# Designing a minibinder against a Chromatiaceae transmembrane protein

The binder covers a patch of the target where basic side chains surround smaller nonpolar areas. A helix runs through the middle of this patch, flanked by a strand rich in arginine and a second helix near the end of the chain. The target is annotated as a transmembrane protein from Chromatiaceae, and the sequence used may be only one domain of it. The binder is a 69-residue minibinder.

Target sequence: MRDRSYPCRRRTRRLIVALLACAALGARAEVRETELAAAYLYNFSKFVTWPSDSFAGANAPLLLCVYGRPASGDALDTLDGKSAQGHTVRVERRARGAPLRDCHVVYVSLSEQPYLNPLLSTLAGRPTLTVSEAPGFAAAGGMIGFVQLDNRLRFEINLASTEGAGLTISSQLLKLATRVIRD

Starting binder sequence: DEQDDFQDFFFEVAEIRKNGRKTGREYRRLFRRRFGKAAESELMKFLFNMLLDMLDIDEEEEEEERRRR

In silico complex, binder last:
Amino acid sequence: MRDRSYPCRRRTRRLIVALLACAALGARAEVRETELAAAYLYNFSKFVTWPSDSFAGANAPLLLCVYGRPASGDALDTLDGKSAQGHTVRVERRARGAPLRDCHVVYVSLSEQPYLNPLLSTLAGRPTLTVSEAPGFAAAGGMIGFVQLDNRLRFEINLASTEGAGLTISSQLLKLATRVIRD
Amino acid sequence: DEQDDFQDFFFEVAEIRKNGRKTGREYRRLFRRRFGKAAESELMKFLFNMLLDMLDIDEEEEEEERRRR
């Protein structure tokens, strides 16, 4: 077919290909980011100190609860079975409304952002490390909030929330944080 | 900054590990070469140990380099 009067069809196909290419680049960046988030989450479990009565015994697991539907997919499952502070990390998925009292770490999935305030109110003062990618998580009273700065994954720490819950954050983690909220 | 550069290093090591075998000693040499004097800071050492632990990299050389003390 001779392209005479309608160059728009070729431009439309070029635009569709360009849009698909942009979507593929975004998906690849998201995969790398979720892997880095999992690495940070593992280090939080290693460098936060819980009150001594938070574990039923020396062989009790460190329970990492994934609350809601994480964008990270299976990246957090790679933490299951790793060692943190002499405890085996056990990863458990918890649906909205499931109990969280036994969790040492609660990863609050971005899916739970509309429900963040009542969730944090329920967990406030408990020695449960709360971590999320939700925007403003640390400012809202969460303990560790992931943030994006210049296309890099960073995190903030709400030190007042951690201290109010009886958790101790290592000085090394505090130095890594882009912001530490003390009030 | 150094934390941003370390994120790139993390993914470079992850990729190298997929395609070959290196010891913890070899990765530590890459780390020291990449970061120079900054590799001696406690914060950068903390980040490097985080990388080793997350990627389950062999630390036999690390025990020898504990050196000392």
């Amino acid at each position: 077919m001779r392209d005479r009067s309608y160059p728009c069809r070729r431009r439309t196909r070029r635009l569709i290909v360009a849009l698909l290419a942009c979507a593929a680049l975004g998906a690849r960046a998201e995969v790398r980011e979720t892997e880095l988030a999992a690495a940070y989450l593992y280090n939080f479990s290693k460098f936060v100190t819980w009150p001594s009565d938070s574990f039923a015994g020396a062989n009790a697991p460190l329970l990492l609860c994934v609350y809601g539907r994480p964008a990270s997919g299976d990246a957090l499952d790679t933490l299951d079975g790793k060692s943190a502070q002499g405890h085996t990390v056990r990863v458990e998925r918890r649906a909205r409304g499931a109990p969280l009292r036994d969790c040492h770490v609660v990863y609050v999935s971005l899916s739970e952002q509309p429900y963040l305030n009542p969730l944090l109110s329920t967990l406030a003062g408990r020695p449960t490390l709360t971590v999320s990618e939700a925007p403003g998580f640390a400012a809202a009273g969460g303990m560790i909030g992931f943030v994006q700065l210049d296309n890099r994954l960073r995190f903030e720490i709400n030190l007042a929330s951690t201290e109010g819950a009886g958790l101790t954050i290592s000085s090394q983690l505090l130095k890594l944080a882009t912001r530490v909220i003390r009030d | 900054d150094e934390q941003d550069d370390f994120q790139d290093f993390f993914f470079e090591v992850a990729e190298i590990r997929k395609n070959g075998r290196k010891t913890g000693r070899e990765y530590r040499r890459l780390f020291r070469r990449r970061f120079g004097k900054a590799a001696e800071s406690e914060l950068m050492k903390f980040l490097f140990n985080m990388l080793l632990d997350m990627l389950d990299i062999d630390e036999e050389e690390e025990e020898e380099e504990r050196r000392r003390r």

Structures and outcomes alike are computed here; no laboratory affinity measurement supports any of the rankings.

On the target, Arg32, Leu36, Ala39, Asn43 and Phe47 lie along the central helix. Arg152 and Arg154 sit on the strand, Leu176 on the later helix, and Leu79 and Lys82 beside the central helix. The starting binder met this surface with its first and third helices and the loops next to them. Its Asp1, Asp4 and Asp8 paired with target arginines, and Asp53 and Asp56 with target lysines. Phe10, Phe11, Phe46, Leu47 and Met54 supplied much of the nonpolar contact. Each step below was compared with the best design so far, called the reference.

## Step 1: Asp4 to Trp, Asp8 to Tyr, Met50 to Arg

With these three mutations the binder was predicted to bind worse, so the starting design remained the reference. In it, Asp4 formed a salt bridge with target Arg154 and packed against Arg152, while Asp8 formed a salt bridge with Arg152. On the third helix, Met50 packed against Tyr40 and Asn43. The variant could not be placed reliably on the target, so its new contacts cannot be read. A likely factor is the loss of two negative charges facing arginines, but the step does not separate that from the change at Met50.

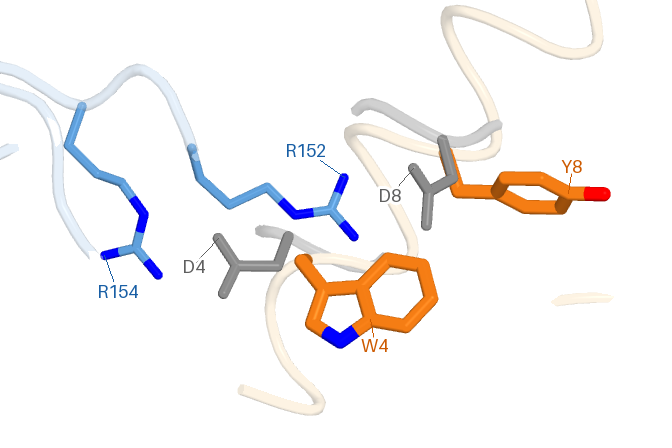
Binder mutations Asp4 to Trp and Asp8 to Tyr, laid onto the earlier design's pose, with old side chains in gray, new ones in orange and target Arg152 and Arg154 in blue. Only one of the repeated predictions is pictured each time, with dashes for its possible hydrogen bonds; the text follows the consensus of the predictions, so the two can differ.

## Step 2: Gln3 to Ile, Lys18 to Arg

This pair was predicted to bind better, and both mutations entered the reference. At the start of the first helix, the Gln3 side chain had hydrogen-bonded to the backbone of target Leu176. Ile3 gave that up but still packed against Arg154 and Leu176. Position 18, further along the helix, had no steady target contact before or after. A nonpolar side chain probably suits Leu176 well enough to offset the lost hydrogen bond, though Arg18 was never tested apart from Ile3. Elsewhere, Gln7 gained a hydrogen bond to Tyr40 while several packing contacts disappeared.

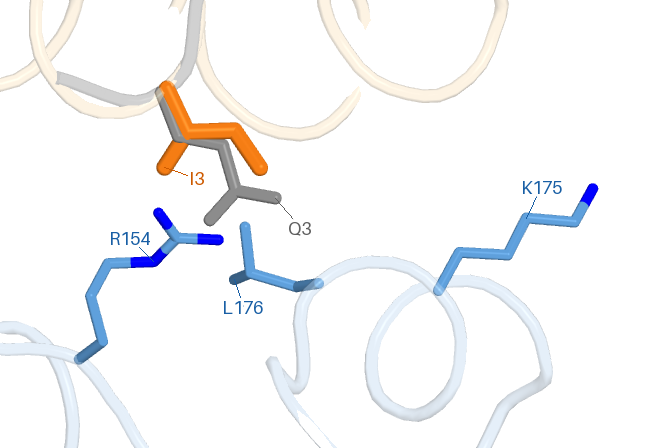
Binder mutation Gln3 to Ile beside target Arg154, Lys175 and Leu176.

## Step 3: Asp1 to Leu, Leu47 to Val

Computed binding went down sharply, and neither mutation was kept. Asp1, in the loop before the first helix, had formed a salt bridge with target Arg154; Leu47, on the third helix, had packed against Leu176. No dependable placement emerged for the variant. Leucine cannot replace the charge of Asp1, which may have contributed, but the shorter Val47 changed at the same time and the blame cannot be divided.

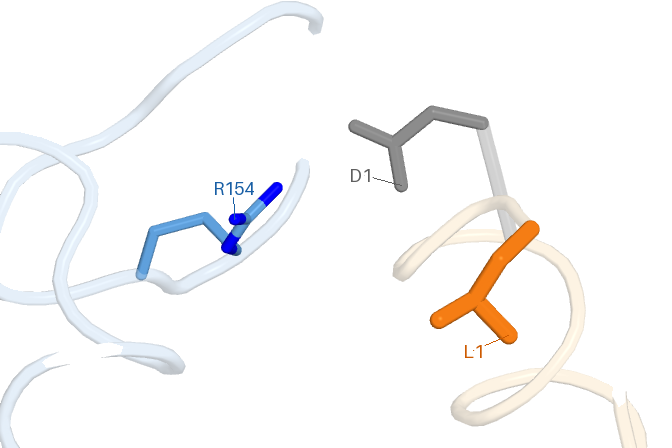
Binder mutation Asp1 to Leu, laid onto the earlier design's pose, near target Arg154.

## Step 4: Asp56 to Gln

This single mutation was predicted to bind worse, and Asp56 stayed. In the loop after the third helix, Asp56 had formed a salt bridge with target Lys82. Gln56 made only marginal contact with the same lysine. The probable reason is charge: glutamine is polar but has no negative charge to pair with Lys82.

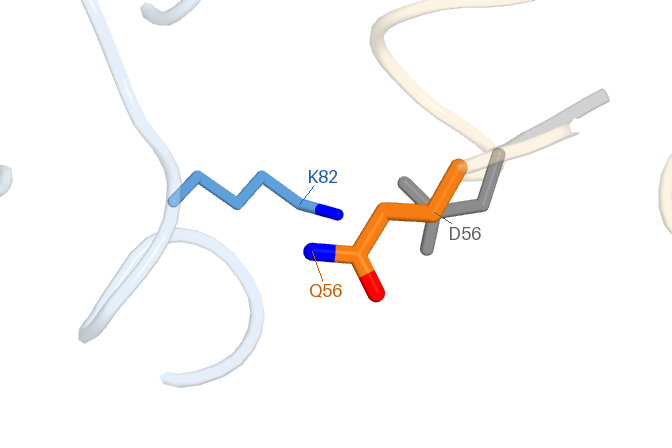
Binder mutation Asp56 to Gln facing target Lys82.

## Step 5: Phe11 to Val

Computed binding went down, so the reference kept Phe11. This first-helix residue packed against target Arg32, and Val11 did too. Other contacts even increased: Phe10 packed against Leu36 and Ala39, and Arg18 formed a salt bridge with Glu35. The listed contacts therefore do not explain the poorer prediction.

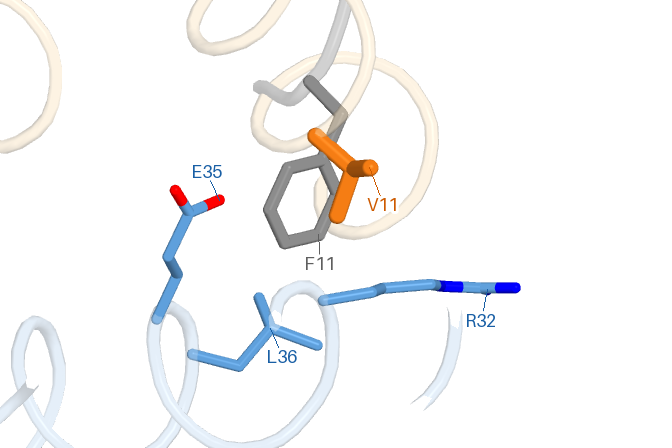
Binder mutation Phe11 to Val near target Arg32, Glu35 and Leu36.

## Step 6: Met54 to Phe

The variant was predicted to bind far better, and Phe54 joined the reference. On the third helix, Met54 had packed against target Ala39, Tyr42, Leu79 and Lys82. Phe54 packed against Glu35, Ala38, Ala39 and Leu79. In both cases the residue's backbone kept its hydrogen bond to Lys82. The bulkier nonpolar ring probably fills the space around the alanines and Leu79 more fully. Phe10 also gained packing against Glu35 and Leu36. Because this was the only mutation, the predicted gain can be assigned to it.

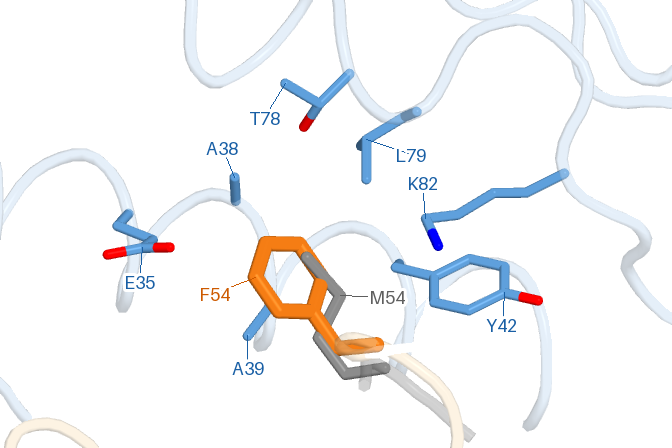
Binder mutation Met54 to Phe among target Glu35, Ala38, Ala39, Tyr42, Thr78, Leu79 and Lys82.

## Step 7: Phe11 to Ile, Phe46 to Trp

Together these mutations were predicted to bind worse, and the reference was unchanged. Ile11 kept the packing of Phe11 against target Arg32 and Leu36. On the third helix, Phe46 had touched Asn43, Phe47, Gln172, Leu173 and Leu176; Trp46 kept only Phe47, Gln172 and Leu173. The larger tryptophan may fit this site less well, but Ile11 could also have contributed. Nearby, Leu43 lost its packing against Leu176.

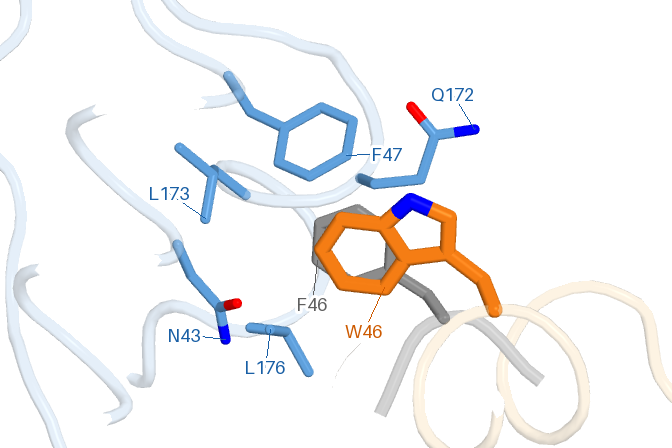
Binder mutation Phe46 to Trp beside target Asn43, Phe47, Gln172, Leu173 and Leu176.

## Step 8: Ile3 to Val, Phe10 to Ile

Computed binding fell a long way, and both original residues were retained. Val3 still packed against target Arg154 but no longer against Leu176. Phe10, in the first helix, had packed against Glu35, Leu36 and Ala39, whereas Ile10 made only slight contact with Leu36. Both replacements are smaller, and lost nonpolar contact is the likely cause. How much each contributed is unknown.

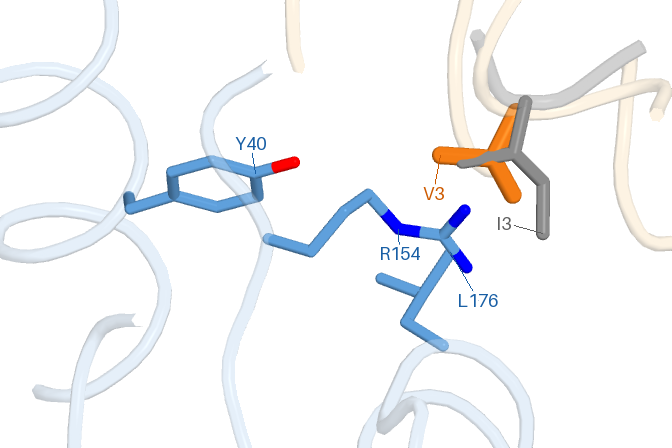
Binder mutation Ile3 to Val near target Tyr40, Arg154 and Leu176.

## Step 9: Leu55 to Val

This variant was predicted to bind worse, and Leu55 remained. Neither Leu55 nor Val55, near the end of the third helix, had a steady target contact. The one recorded loss was at the neighboring Phe54, which no longer packed against target Glu35. That is too little to explain the result with any confidence.

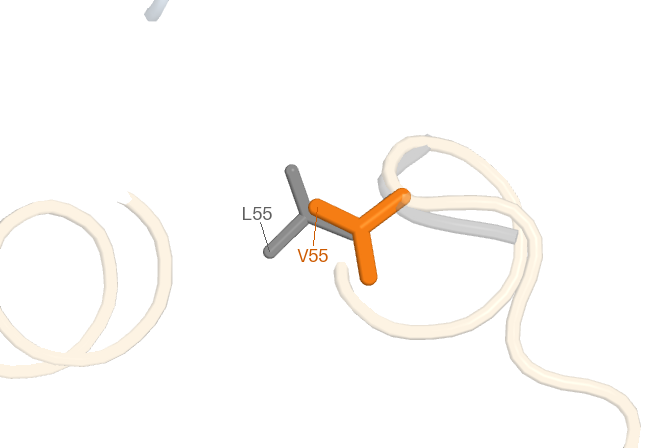
Binder mutation Leu55 to Val, with no target residue close enough to be drawn.

## Step 10: Leu43 to Ser, Asp53 to Ser

Computed binding stayed about the same, and the mutations were not carried forward. On the third helix, Leu43 had packed against target Leu176, while Ser43 only grazed Lys175 and Leu176. Asp53 had packed against Lys46 and formed a salt bridge with it; Ser53 formed a hydrogen bond to Lys46 instead. That remaining polar contact may have softened the loss of charge. The paired result cannot exclude opposing effects at the two positions.

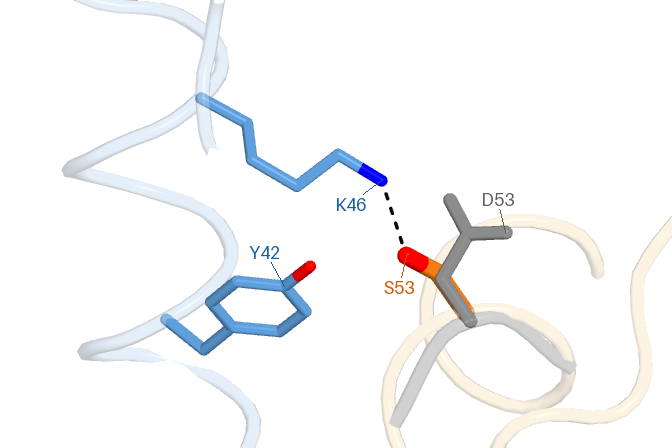
Binder mutation Asp53 to Ser near target Tyr42 and Lys46.

## Step 11: Gln7 to Ile, Phe11 to Asn, Ala14 to Met

These three first-helix mutations were predicted to bind better together, and all entered the reference. Ile7 kept the packing of Gln7 against target Leu36 and Arg152, but lost the side-chain hydrogen bond to the backbone of Leu153. Asn11 still packed against Arg32 and no longer against Leu36. Met14 packed against Glu35, which Ala14 had scarcely reached. The longer methionine offers a plausible source of added contact, but no single mutation can claim the gain. There were costs too: Phe46 lost contact with Asn43 and Leu173, and Arg18 came close to the like-charged Arg32.

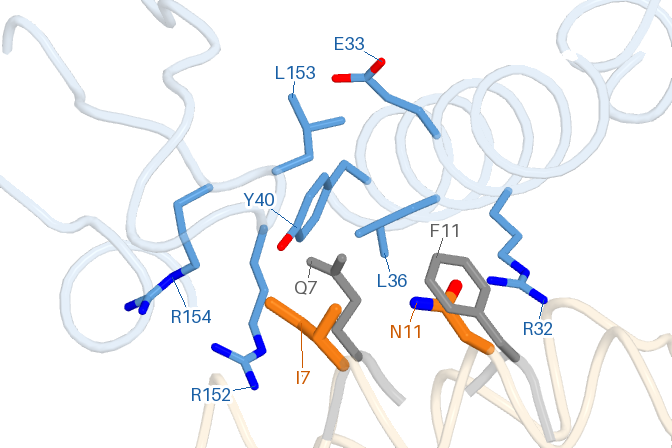
Binder mutations Gln7 to Ile and Phe11 to Asn near target Arg32, Glu33, Leu36, Tyr40, Arg152, Leu153 and Arg154.

## Step 12: Asp8 to Gln, Met14 to Asn, Phe54 to Ile

The combination was predicted to bind far worse, and none of it was adopted. The reference had an Asp8 salt bridge with target Arg152, Met14 packing against Glu35, and Phe54 packing against Ala38, Ala39, Tyr42 and Leu79. The variant had no trustworthy placement from which to read replacements. Loss of the Asp8 charge may have hurt, but two other contact residues changed with it.

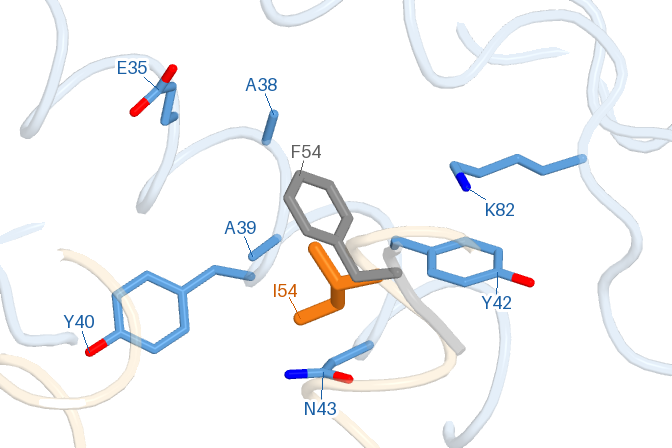
Binder mutation Phe54 to Ile, laid onto the earlier design's pose, near target Glu35, Ala38, Ala39, Tyr40, Tyr42, Asn43 and Lys82.

## Step 13: Asp1 to Glu, Phe46 to Ile

Computed binding dropped heavily, and the reference stood. Glu1 preserved the salt bridge with target Arg154. Phe46 had packed against Phe47 and Gln172, but Ile46 reached only Gln172. Losing the aromatic side chain beside Phe47 is a reasonable suspect, although Glu1 was not tested alone. Phe54 also lost its contact with Tyr42.

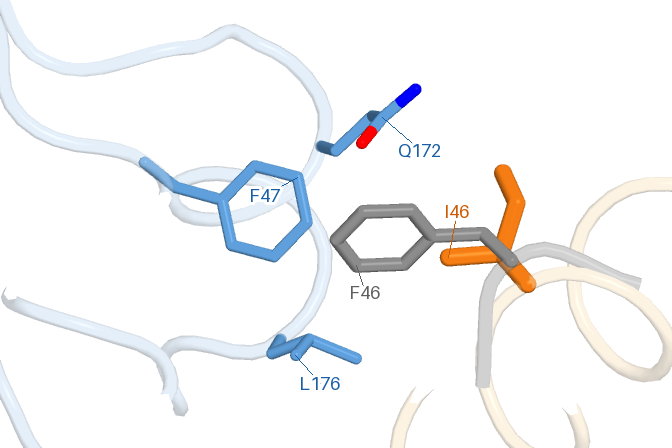
Binder mutation Phe46 to Ile beside target Phe47, Gln172 and Leu176.

## Step 14: Leu43 to Lys, Met50 to His, Phe54 to Tyr

This trio was predicted to bind far worse, so all three earlier residues stayed. Lys43, like Leu43, made only slight contact with target Leu176. Met50 had packed against Asn43, Lys46 and Phe47; His50 packed against Tyr42 and Asn43 and its side chain hydrogen-bonded to the backbone of Ala39. Tyr54 kept Ala38, Ala39 and Tyr42, gained Lys82 and lost Leu79. Tyrosine's polar hydroxyl may suit this largely nonpolar pocket less than phenylalanine does, but the step does not isolate it.

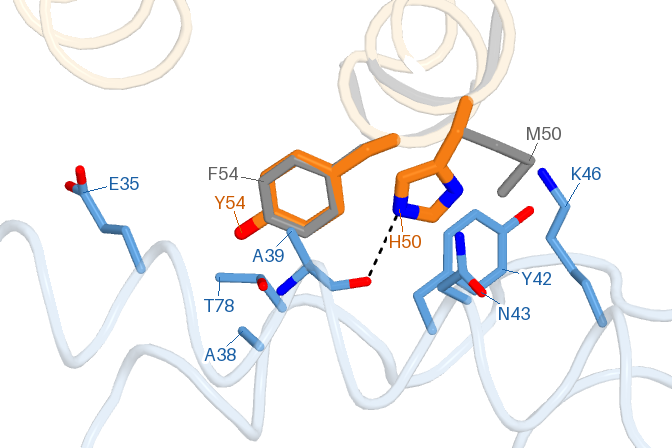
Binder mutations Phe54 to Tyr and Met50 to His near target Glu35, Ala38, Ala39, Tyr42, Asn43, Lys46 and Thr78.

## Step 15: Asp4 to Gln, Phe10 to Trp, Phe46 to Leu

Computed binding went down by a large margin, and the mutations were dropped. Asp4 had formed a salt bridge with target Arg154 and packed against Arg152, despite lying close to the like-charged Asp150. Phe10 had packed against Glu35, Leu36 and Ala39, and Phe46 against Phe47 and Gln172. No reliable placement was obtained for the variant. The missing charge at position 4 is one possible cause among three changes.

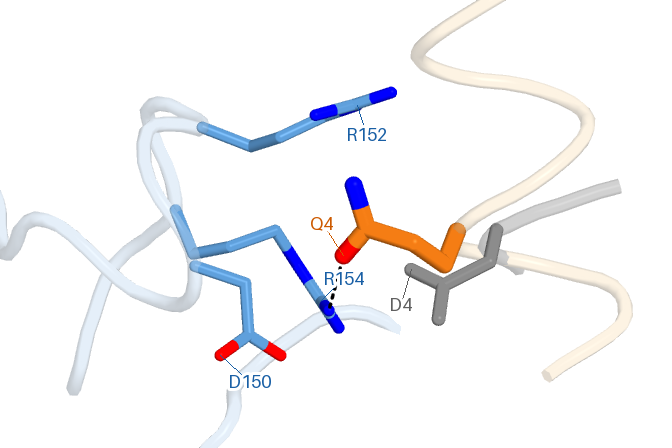
Binder mutation Asp4 to Gln near target Asp150, Arg152 and Arg154.

## Step 16: Asp1 to Glu, Ile7 to Val, Leu47 to Arg

The result was again a prediction of far worse binding, with no change to the reference. Asp1 had paired with target Arg154, Ile7 had packed against Leu36 and Arg152, and Leu47 against Leu176. The variant's position on the target was too uncertain to compare contacts. Arg47 would put a charge where a nonpolar side chain had met Leu176, a plausible but unisolated problem.

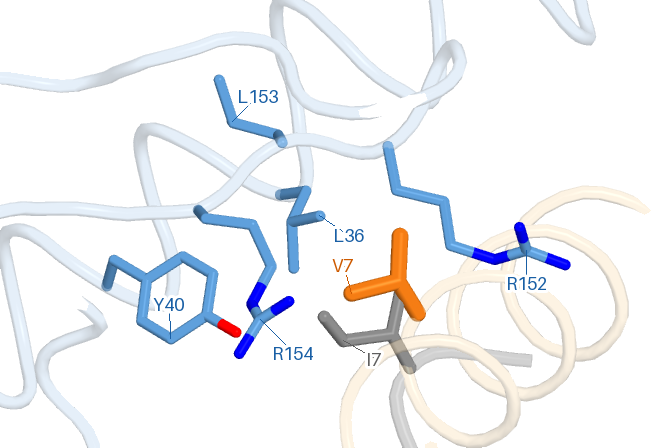
Binder mutation Ile7 to Val near target Leu36, Tyr40, Arg152, Leu153 and Arg154.

## Step 17: Leu43 to Gln, Asp53 to Asn

Computed binding was essentially unchanged, and the reference kept Leu43 and Asp53. Gln43 packed against target Leu176, which Leu43 had only brushed. Asn53 lost the salt bridge with Lys46 but packed against Tyr42 and Lys46 and hydrogen-bonded to Asn43. These polar contacts may have compensated for the lost charge, although the two mutations were tested only together.

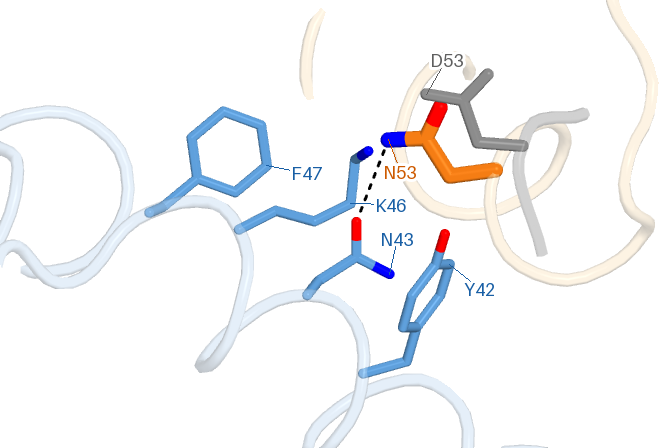
Binder mutation Asp53 to Asn near target Tyr42, Asn43, Lys46 and Phe47.

## The best design and what the target wants

The best design was the reference set at step 11. It carries Ile3, Ile7, Asn11, Met14, Arg18 and Phe54, and is predicted to bind far better than the starting binder.

Final binder sequence: DEIDDFIDFFNEVMEIRRNGRKTGREYRRLFRRRFGKAAESELMKFLFNMLLDFLDIDEEEEEEERRRR

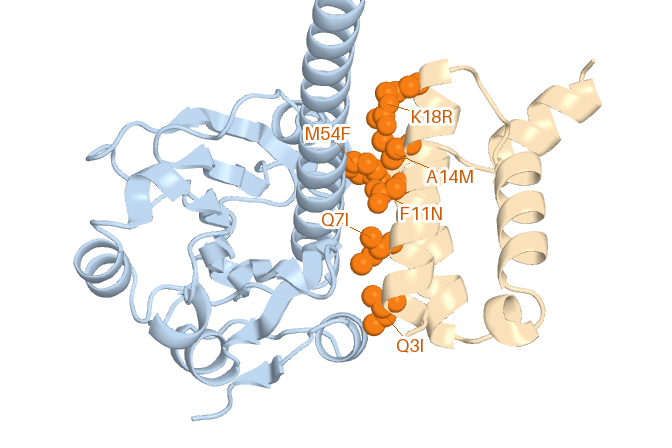
The whole final complex, with the target in pale blue, the binder in pale orange and side chains that differ from the start shown as orange spheres.

The predictions favor a nonpolar third-helix anchor at binder position 54, where phenylalanine fits against target Ala38, Ala39 and Leu79. This is the clearest lesson, because Met54 to Phe was tested alone. Ile54 and Tyr54 appeared only in poorer combinations, which makes them doubtful rather than excluded.

They also favor acidic side chains facing the target's basic rim. Asp56 has the best support, since replacing it alone weakened predicted binding near Lys82. Keeping Asp4 and Asp8 opposite Arg152 and Arg154 is sensible, though their replacements always came with other changes. At position 1 an acid can pair with Arg154, but Glu1 was never isolated. Asp53 looks more tolerant: serine and asparagine left the prediction about level, each alongside a change at Leu43.

For the nonpolar contacts, the predictions support isoleucine at positions 3 and 7, phenylalanine at 10 and 46, and leucine at 47. Smaller, larger or charged replacements there appeared in poorer combinations, so the preference is provisional. Met14 and Asn11 were favored as part of a group. Position 11 depends on context, since valine alone was worse than phenylalanine.

The main things to avoid are removing acids that face arginine or lysine, shrinking nonpolar contacts, and placing charge against Leu176. Leu55 also deserves caution: it has no steady target contact, yet changing it alone lowered predicted binding.